Mutating a minibinder against a Klebsiella pneumoniae diguanylate cyclase

The target is a diguanylate cyclase from Klebsiella pneumoniae.

Target sequence: MLCIIHDITEEVHLKKELEFSAAHDPLTGLLNRREFHRLVEAPTFIPRGYCLLLIDIDHFKSINDIHGHQKGDEVLLVLSRILETSVDREDKIYRWGGEEFLLFCPIRRSATR

Starting binder sequence: PFIEIAYVPVGGLLIPVKLTKYFNENDEEETERGREREREREKRMVRRIAAQIAERLSIVFSQ

Co-folded model of the target and the binder:
Amino acid sequence: MLCIIHDITEEVHLKKELEFSAAHDPLTGLLNRREFHRLVEAPTFIPRGYCLLLIDIDHFKSINDIHGHQKGDEVLLVLSRILETSVDREDKIYRWGGEEFLLFCPIRRSATR
Amino acid sequence: PFIEIAYVPVGGLLIPVKLTKYFNENDEEETERGREREREREKRMVRRIAAQIAERLSIVFSQ
Repeated sequence: MLCIIHDITEEVHLKKELEFSAAHDPLTGLLNRREFHRLVEAPTFIPRGYCLLLIDIDHFKSINDIHGHQKGDEVLLVLSRILETSVDREDKIYRWGGEEFLLFCPIRRSATR
Repeated sequence: PFIEIAYVPVGGLLIPVKLTKYFNENDEEETERGREREREREKRMVRRIAAQIAERLSIVFSQ
């Protein structure tokens, strides 16, 4: 067995960067669609009540075609920031597709006293 | 499912941004008052998002 031993600090940093890149949309920084599947398939997922909100931009291709892809990217970025400032700490935001976003909003269980 | 639409004016057209709400009622032990409170919180969130979309995306196209 070949074993190479080196300072693991750099390897740990690289691993974390790869994991972040695998989990996040590079344009918006939001979680990607795969991370939602990981959430609901995880053994620790508790099936309590929740709300899903799907947001989609009609005619997004037309925006890109008429105004250019930079303008389309700006639209996606602004929408991403709106969603981030509109949710609570427990809510999750995903870029679901090219022009679609998903919010996962678990129901708050508060004391009934 | 519940649907809300934000309209964004772009060059004389209105571009719809659709917000479709789904929910899962897994817990039968929730009080009716608690369910109503959560529905109102979700409605406020959806309306806030729709209003922000209409306002802030309109600015993207006003320049």

All structures and binding effects described here are computed predictions, and none has been measured.

1. What happens on mutating the binder's phenylalanine 23 to threonine and isoleucine 49 to glutamate? Phe23, on the second strand, grazes the target's Tyr50 and Cys51, while Ile49, on the helix, rests against target Leu83 and Ser86. Prediction: Binding is far weaker, and the starting design stays. The mutant has no reliable placement on the target. Burying a charge beside Leu83 is a plausible cause, but the two mutations cannot be separated.

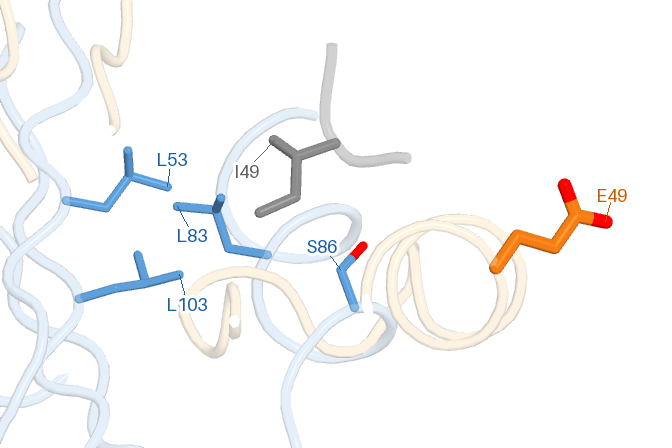
Isoleucine 49 to glutamate, overlaid on the earlier pose near Leu53, Leu83, Ser86 and Leu103, with the old side chain gray, the new one orange and target residues blue. Each close-up shows one of several predicted models, with close polar atoms joined by dashes; some don't hold up in repeat predictions, and the text doesn't count them.

2. What about threonine 20 to isoleucine? The binder's Thr20 pairs with the target's strand through a backbone hydrogen bond to Leu54. Prediction: The mutant binds more weakly and is dropped. Ile20 lies against Leu54, but the backbone bond disappears, as does the hydrogen bond from binder Asn24 to target Tyr50. In this setting the larger side chain may disturb the pairing.

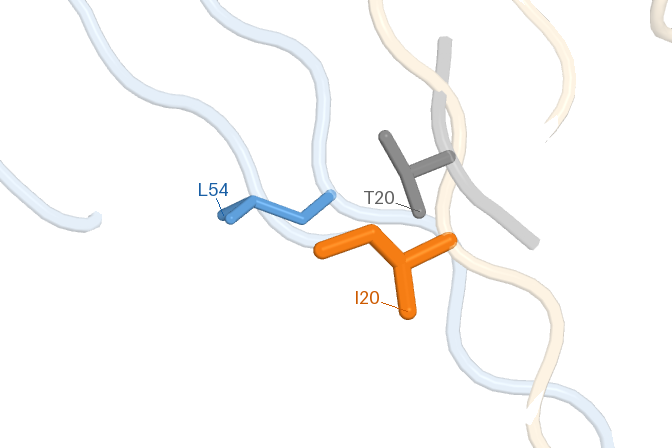
Threonine 20 to isoleucine, beside target Leu54.

3. How does lysine 18 to glutamine fare? On the same binder strand, Lys18 touches target Asp56 and bonds to its backbone. Prediction: Binding is about the same, so the mutation is not kept. Gln18 preserves the backbone bond, which suggests that the positive charge is dispensable.

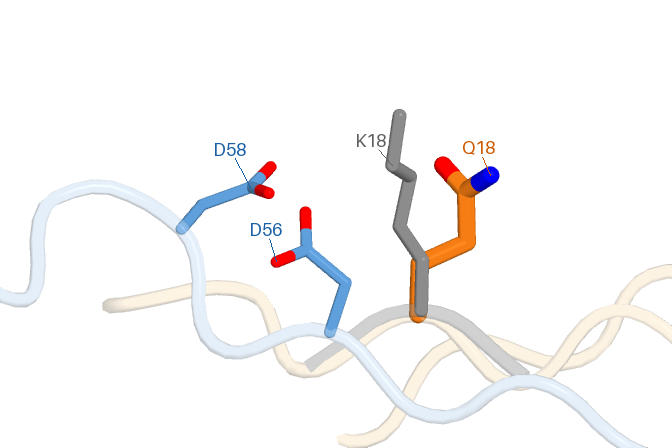
Lysine 18 to glutamine, near target Asp56 and Asp58.

4. What follows from proline 16 to alanine with aspartate 27 to isoleucine? Binder Pro16 sits against target Asp58 and shares a backbone hydrogen bond with it, and Asp27, in a loop, forms a salt bridge with target Arg109. Prediction: Weaker binding rules this mutant out. Ala16 still touches Asp58 but loses the bond, and uncharged Ile27 gives up the salt bridge. Either loss could be responsible.

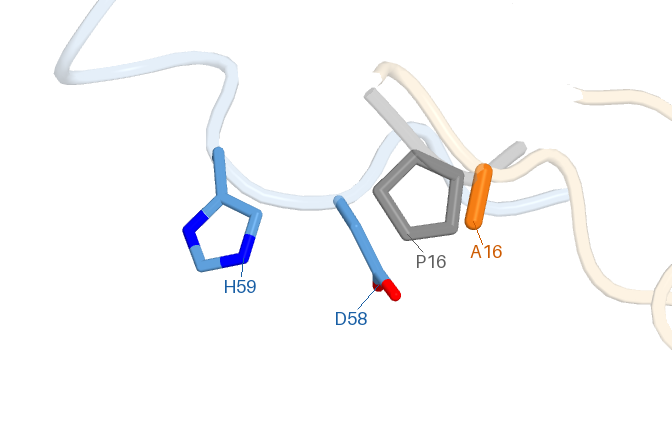
Proline 16 to alanine, near target Asp58 and His59.

5. What if arginine 37 to lysine is paired with valine 60 to arginine? On the binder's helix, Arg37 has no lasting target contact, while Val60 nestles among target Lys71, Glu74 and Val78. Prediction: Binding is much weaker, with no dependable pose, and neither mutation is kept. A long, charged arginine may fit poorly in valine's place, though Lys37 could also contribute.

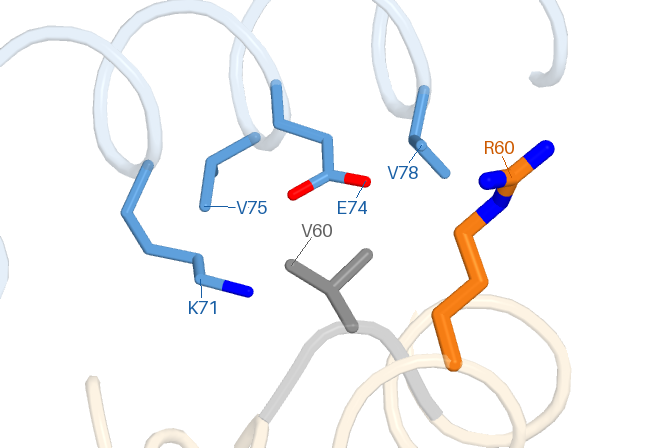
Valine 60 to arginine, near target Lys71, Glu74, Val75 and Val78.

6. How about glutamate 42 to valine with valine 60 to histidine? The binder's Glu42 touches target Cys51, and Val60 adds a backbone hydrogen bond to Lys71 to its helix contacts. Prediction: This mutant binds more weakly than the starting design and is set aside. Val42 reaches both Cys51 and Leu53, but His60 retains only Val78. Position 60 may prefer a compact side chain, although neither mutation is isolated.

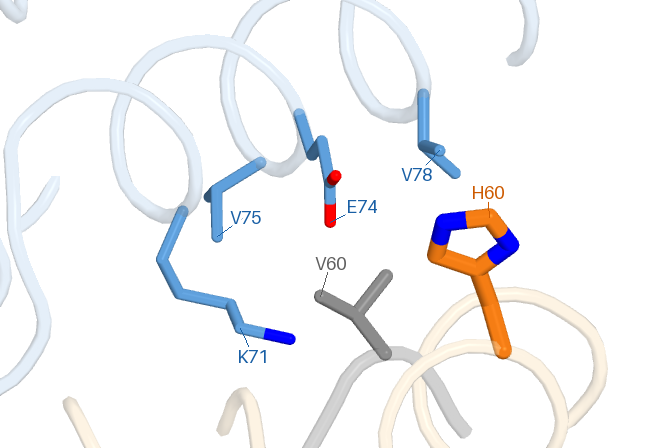
Valine 60 to histidine, near target Lys71, Glu74, Val75 and Val78.

7. What does lysine 18 to leucine do? Binder Lys18 lies against target Asp56 and pairs with its backbone. Prediction: Binding is far weaker, and the mutation is discarded. Leu18 loses the Asp56 bond and only brushes target Leu54. Since glutamine is tolerated, this position next to an aspartate probably needs polarity more than charge.

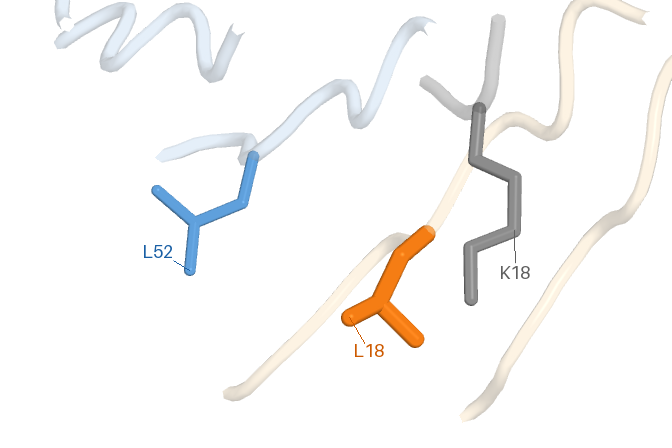
Lysine 18 to leucine near target Leu52, with the old binder overlaid on the new pose.

8. What is the effect of valine 17 to tyrosine? Val17, on the binder's pairing strand, makes a hydrophobic contact with target Ile57. Prediction: The mutant binds much more weakly and is not retained. Tyr17 merely skims target residues 55 to 58, and binder Val10 and Ile15 lose their contacts with target His67 and His59. The ring seems too bulky for this spot.

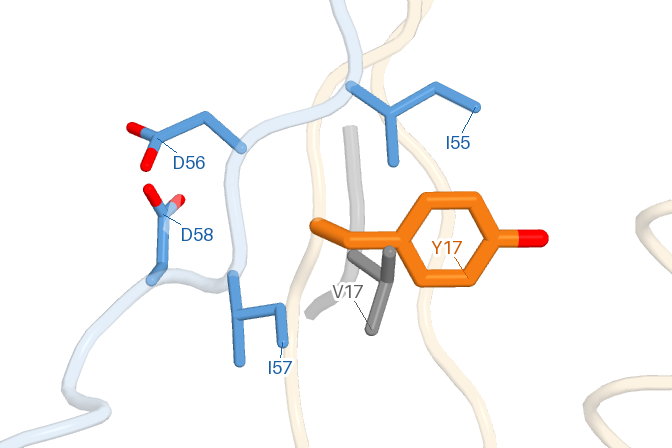
Valine 17 to tyrosine, beside target Ile55, Asp56, Ile57 and Asp58.

9. And valine 17 to leucine? This replaces the same binder side chain, which rests on target Ile57. Prediction: Binding is again far weaker, so Val17 stays. Leu17 still touches Ile57, yet the His67 and His59 contacts vanish as they do with tyrosine. The site appears to favor valine's small size and its strand-friendly branching near the backbone.

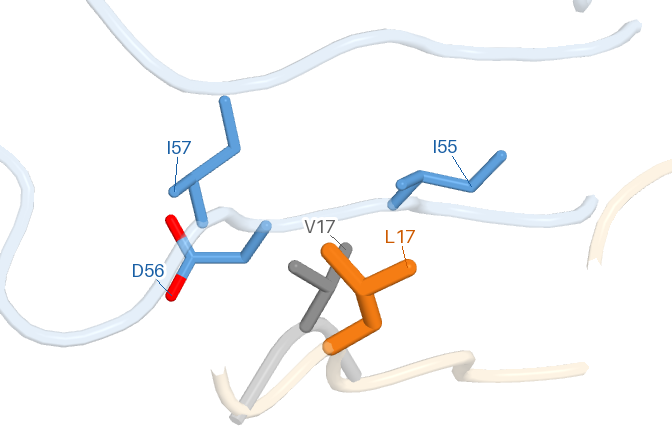
Valine 17 to leucine, beside target Ile55, Asp56 and Ile57.

10. What comes of arginine 56 to methionine? Arg56, on the binder's helix, leans on target Ile82. Prediction: A much weaker interaction leaves the starting design in place. Met56 still contacts Ile82, and little changes elsewhere, so the contacts do not explain the size of the drop.

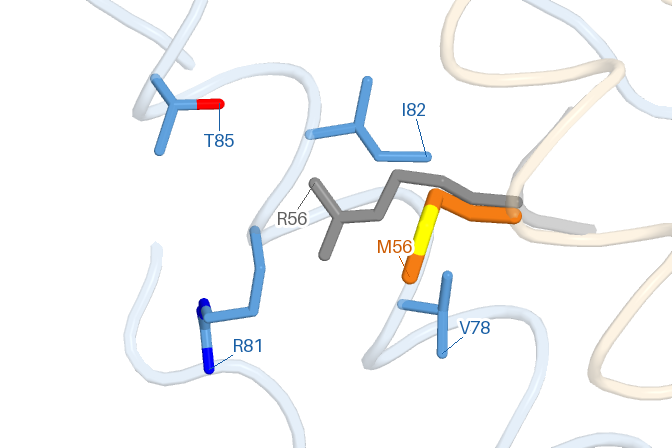
Arginine 56 to methionine, near target Val78, Arg81, Ile82 and Thr85.

11. What happens with phenylalanine 23 to leucine and arginine 41 to tyrosine? Binder Phe23 only grazes target Tyr50 and Cys51. Arg41, on the helix, forms a salt bridge with target Asp88 but also lies against the like-charged Arg108. Prediction: Binding is stronger, and this mutant becomes the best design so far. Leu23 settles against Cys51, while Tyr41 hydrogen-bonds to Asp88 and touches target Arg113. A closer fit at 23, relief of repulsion at 41, or both may account for the gain.

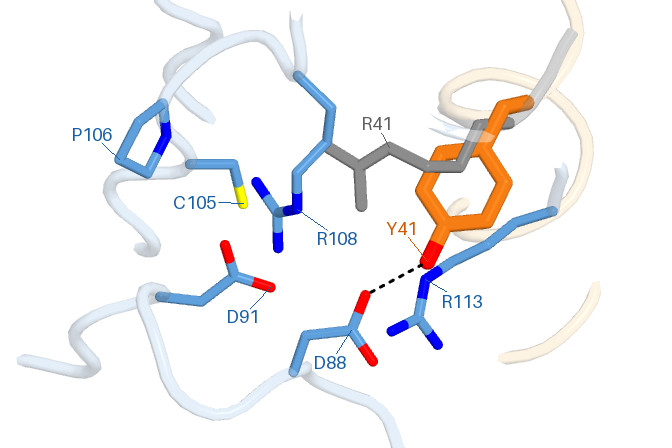
Arginine 41 to tyrosine, near target Asp88, Asp91, Arg108 and Arg113.

12. Building on that design, what does glutamate 42 to serine do? Glu42 extends from the binder's helix to target Cys51. Prediction: The mutant binds more strongly and takes over as the best design so far. Ser42 hardly reaches Cys51, but binder Tyr22 now lies against target Leu52, and binder Glu38 gains a salt bridge with Arg113. A small, neutral side chain may let its neighbors seat better.

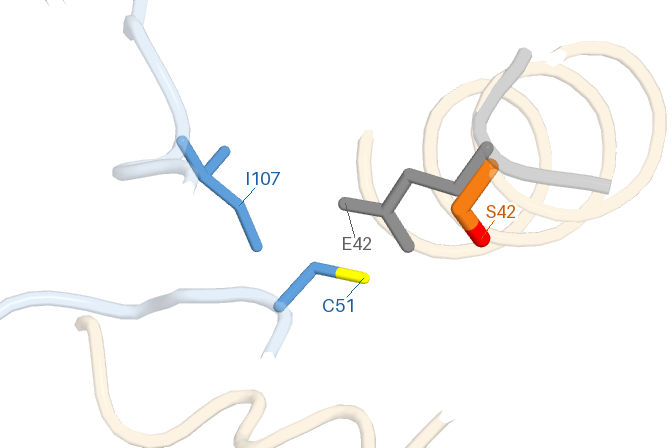
Glutamate 42 to serine, near target Cys51 and Ile107.

13. How does lysine 18 to glutamine behave in this background? Binder Lys18 now meets target Asp56 only through their backbone hydrogen bond. Prediction: Binding is essentially unchanged, and Lys18 stays. Gln18 makes the same bond, so either polar side chain seems compatible with the pairing.

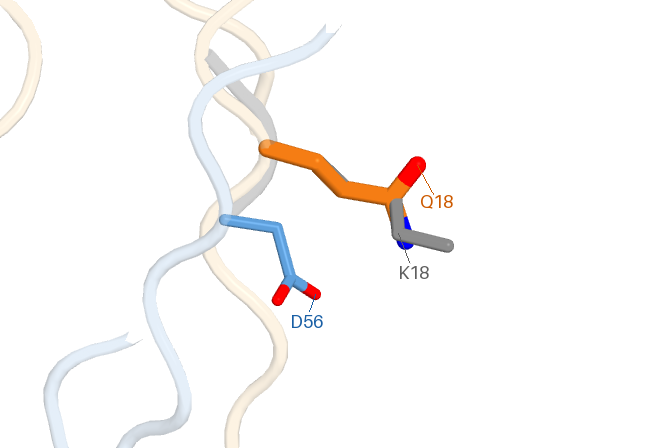
Lysine 18 to glutamine, beside target Asp56.

14. What if valine 17 to leucine is combined with threonine 20 to isoleucine? Binder Val17 touches target Ile57, and Thr20 bonds to the backbone of Leu54. Prediction: Binding is far weaker than for the best design so far, and both mutations are dropped. The pose shifts, with Leu17 meeting Ile55 and Ile20 bonding to Leu52. The strand appears to slip two residues out of register, and each mutation also weakens predicted binding alone in the starting design.

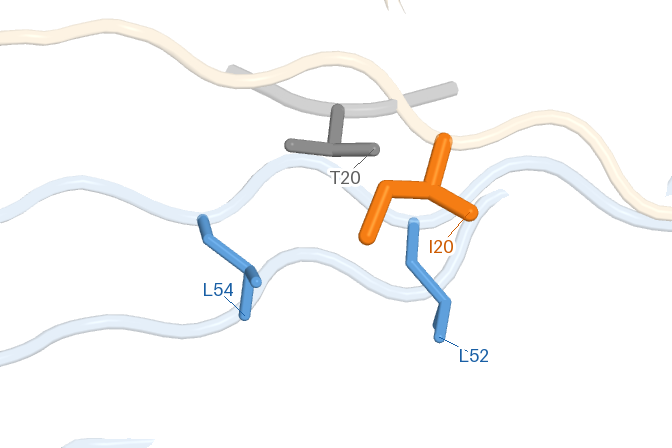
Threonine 20 to isoleucine near target Leu52 and Leu54, with the old binder overlaid on the new pose.

15. What about arginine 56 to glutamine? The binder's Arg56 still rests on target Ile82. Prediction: There is no clear change in binding, so Arg56 remains. Gln56 keeps the Ile82 contact, although binder Glu38 and Tyr41 lose touch with Arg113. Together with the methionine result, this hints that position 56 prefers a polar end, charged or not.

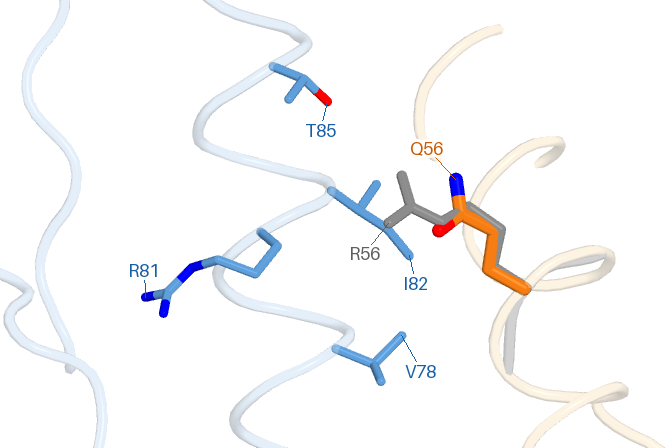
Arginine 56 to glutamine, near target Val78, Arg81, Ile82 and Thr85.

16. How do proline 16 to lysine and leucine 23 to histidine fare together? Binder Pro16 pairs with target Asp58, and Leu23 sits against Cys51. Prediction: The mutant binds more weakly and is not carried forward. Lys16 forms salt bridges with Asp56 and Asp58, but its backbone bond moves to Asp56 as the pose shifts, and His23 only skims Tyr50. The new charge pairs apparently cannot offset the displaced strand, whichever mutation moves it.

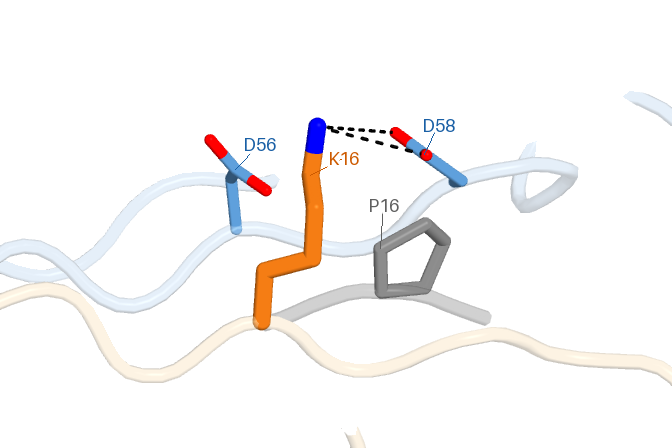
Proline 16 to lysine near target Asp56 and Asp58, with the old binder overlaid on the new pose.

17. What results from glutamine 52 to leucine with arginine 56 to glutamine? These binder residues lie one helical turn apart, and both touch target Ile82. Prediction: Binding stays about level, and neither is adopted. Both new side chains keep that contact, so extra hydrophobicity at 52 seems to add little.

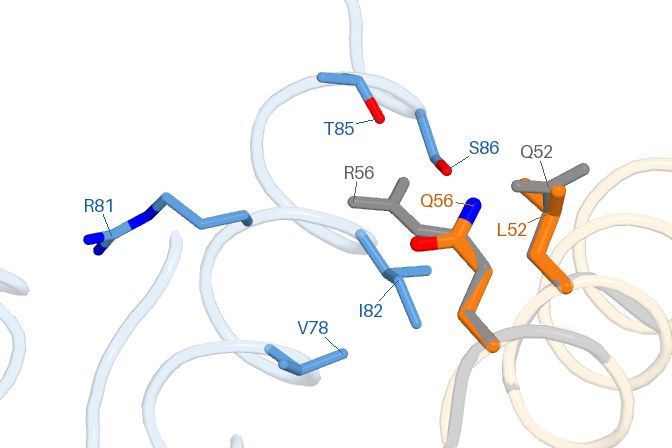
Glutamine 52 to leucine and arginine 56 to glutamine, near target Val78, Arg81, Ile82, Thr85 and Ser86.

18. What happens when lysine 18 to glutamine accompanies tyrosine 41 to arginine? Binder Lys18 bonds to the backbone of target Asp56, while Tyr41 hydrogen-bonds to Asp88 and touches Arg113. Prediction: Binding is comparable, and the best design so far stands. Gln18 keeps its bond, but Arg41 finds no steady partner. Tyr41 therefore looks dispensable here, which cautions against crediting it alone for the earlier gain.

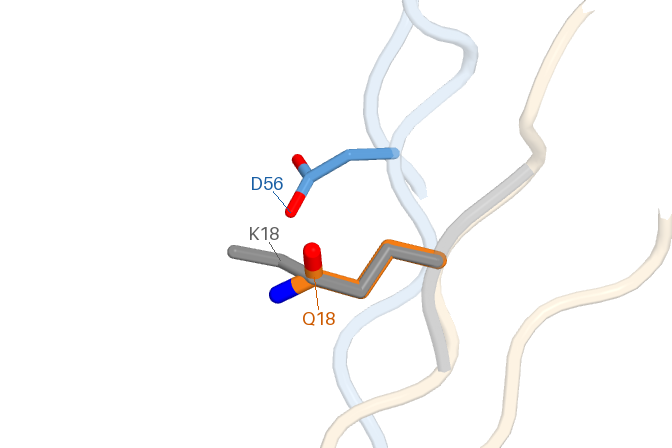
Lysine 18 to glutamine, next to target Asp56.

19. What does threonine 20 to isoleucine do alongside glutamate 29 to aspartate? Binder Thr20 pairs with target Leu54, and Glu29, in a loop, forms a salt bridge with Arg109. Prediction: Binding is much the same, and the mutant is not kept. Ile20 holds the backbone bond this time. The shorter Asp29 loses its salt bridge, while binder Lys18 gains one with target Asp58. The effect of Ile20 seems to depend on the surrounding sequence.

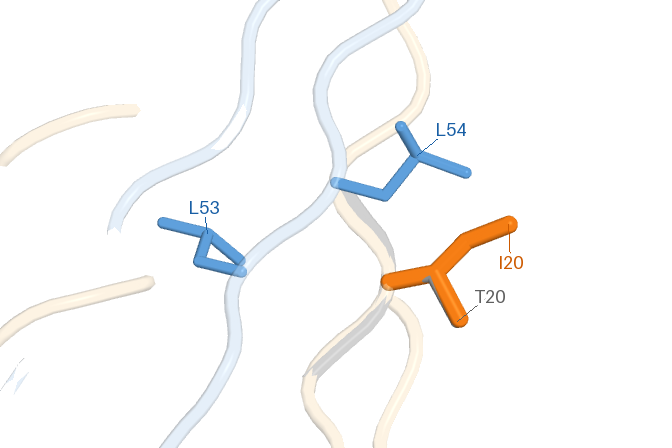
Threonine 20 to isoleucine, beside target Leu53 and Leu54.

The best design overall is mutant 12, which carries phenylalanine 23 to leucine, arginine 41 to tyrosine and glutamate 42 to serine. It has a confidently modelled interface and stronger predicted binding than the starting design.

Final binder sequence: PFIEIAYVPVGGLLIPVKLTKYLNENDEEETERGREREREYSKRMVRRIAAQIAERLSIVFSQ

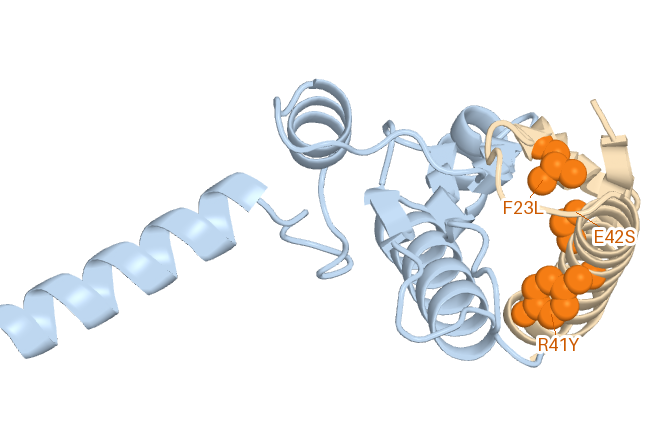
The final complex, with the target pale blue, the binder pale orange and the side chains that differ from the start as orange spheres.

For this target, the predictions favor a binder strand whose positions 16, 18, 20, 22 and 24 pair in register with the target's backbone from Asp58 to Tyr50. They favor proline at 16, compact valine at 17 and a polar residue at 18, with Leu19 against target Leu53 and Ile55. Near target Cys51, small, neutral Ser42 helps, as does the combination of Leu23 and Tyr41.

On the binder's helix, the modelled interface rests on hydrophobic Ile49, Ile53, Leu57, Val60 and Phe61, which cover the target's surface from Ile63 to Ser86, with arginine or glutamine at 56. The predictions argue against larger residues at 17, leucine at 18, methionine at 56 and mutations that shift the strand pairing. Less certainly, because these come only from double mutants, they disfavor a charge at 49 and bulky polar residues at 60.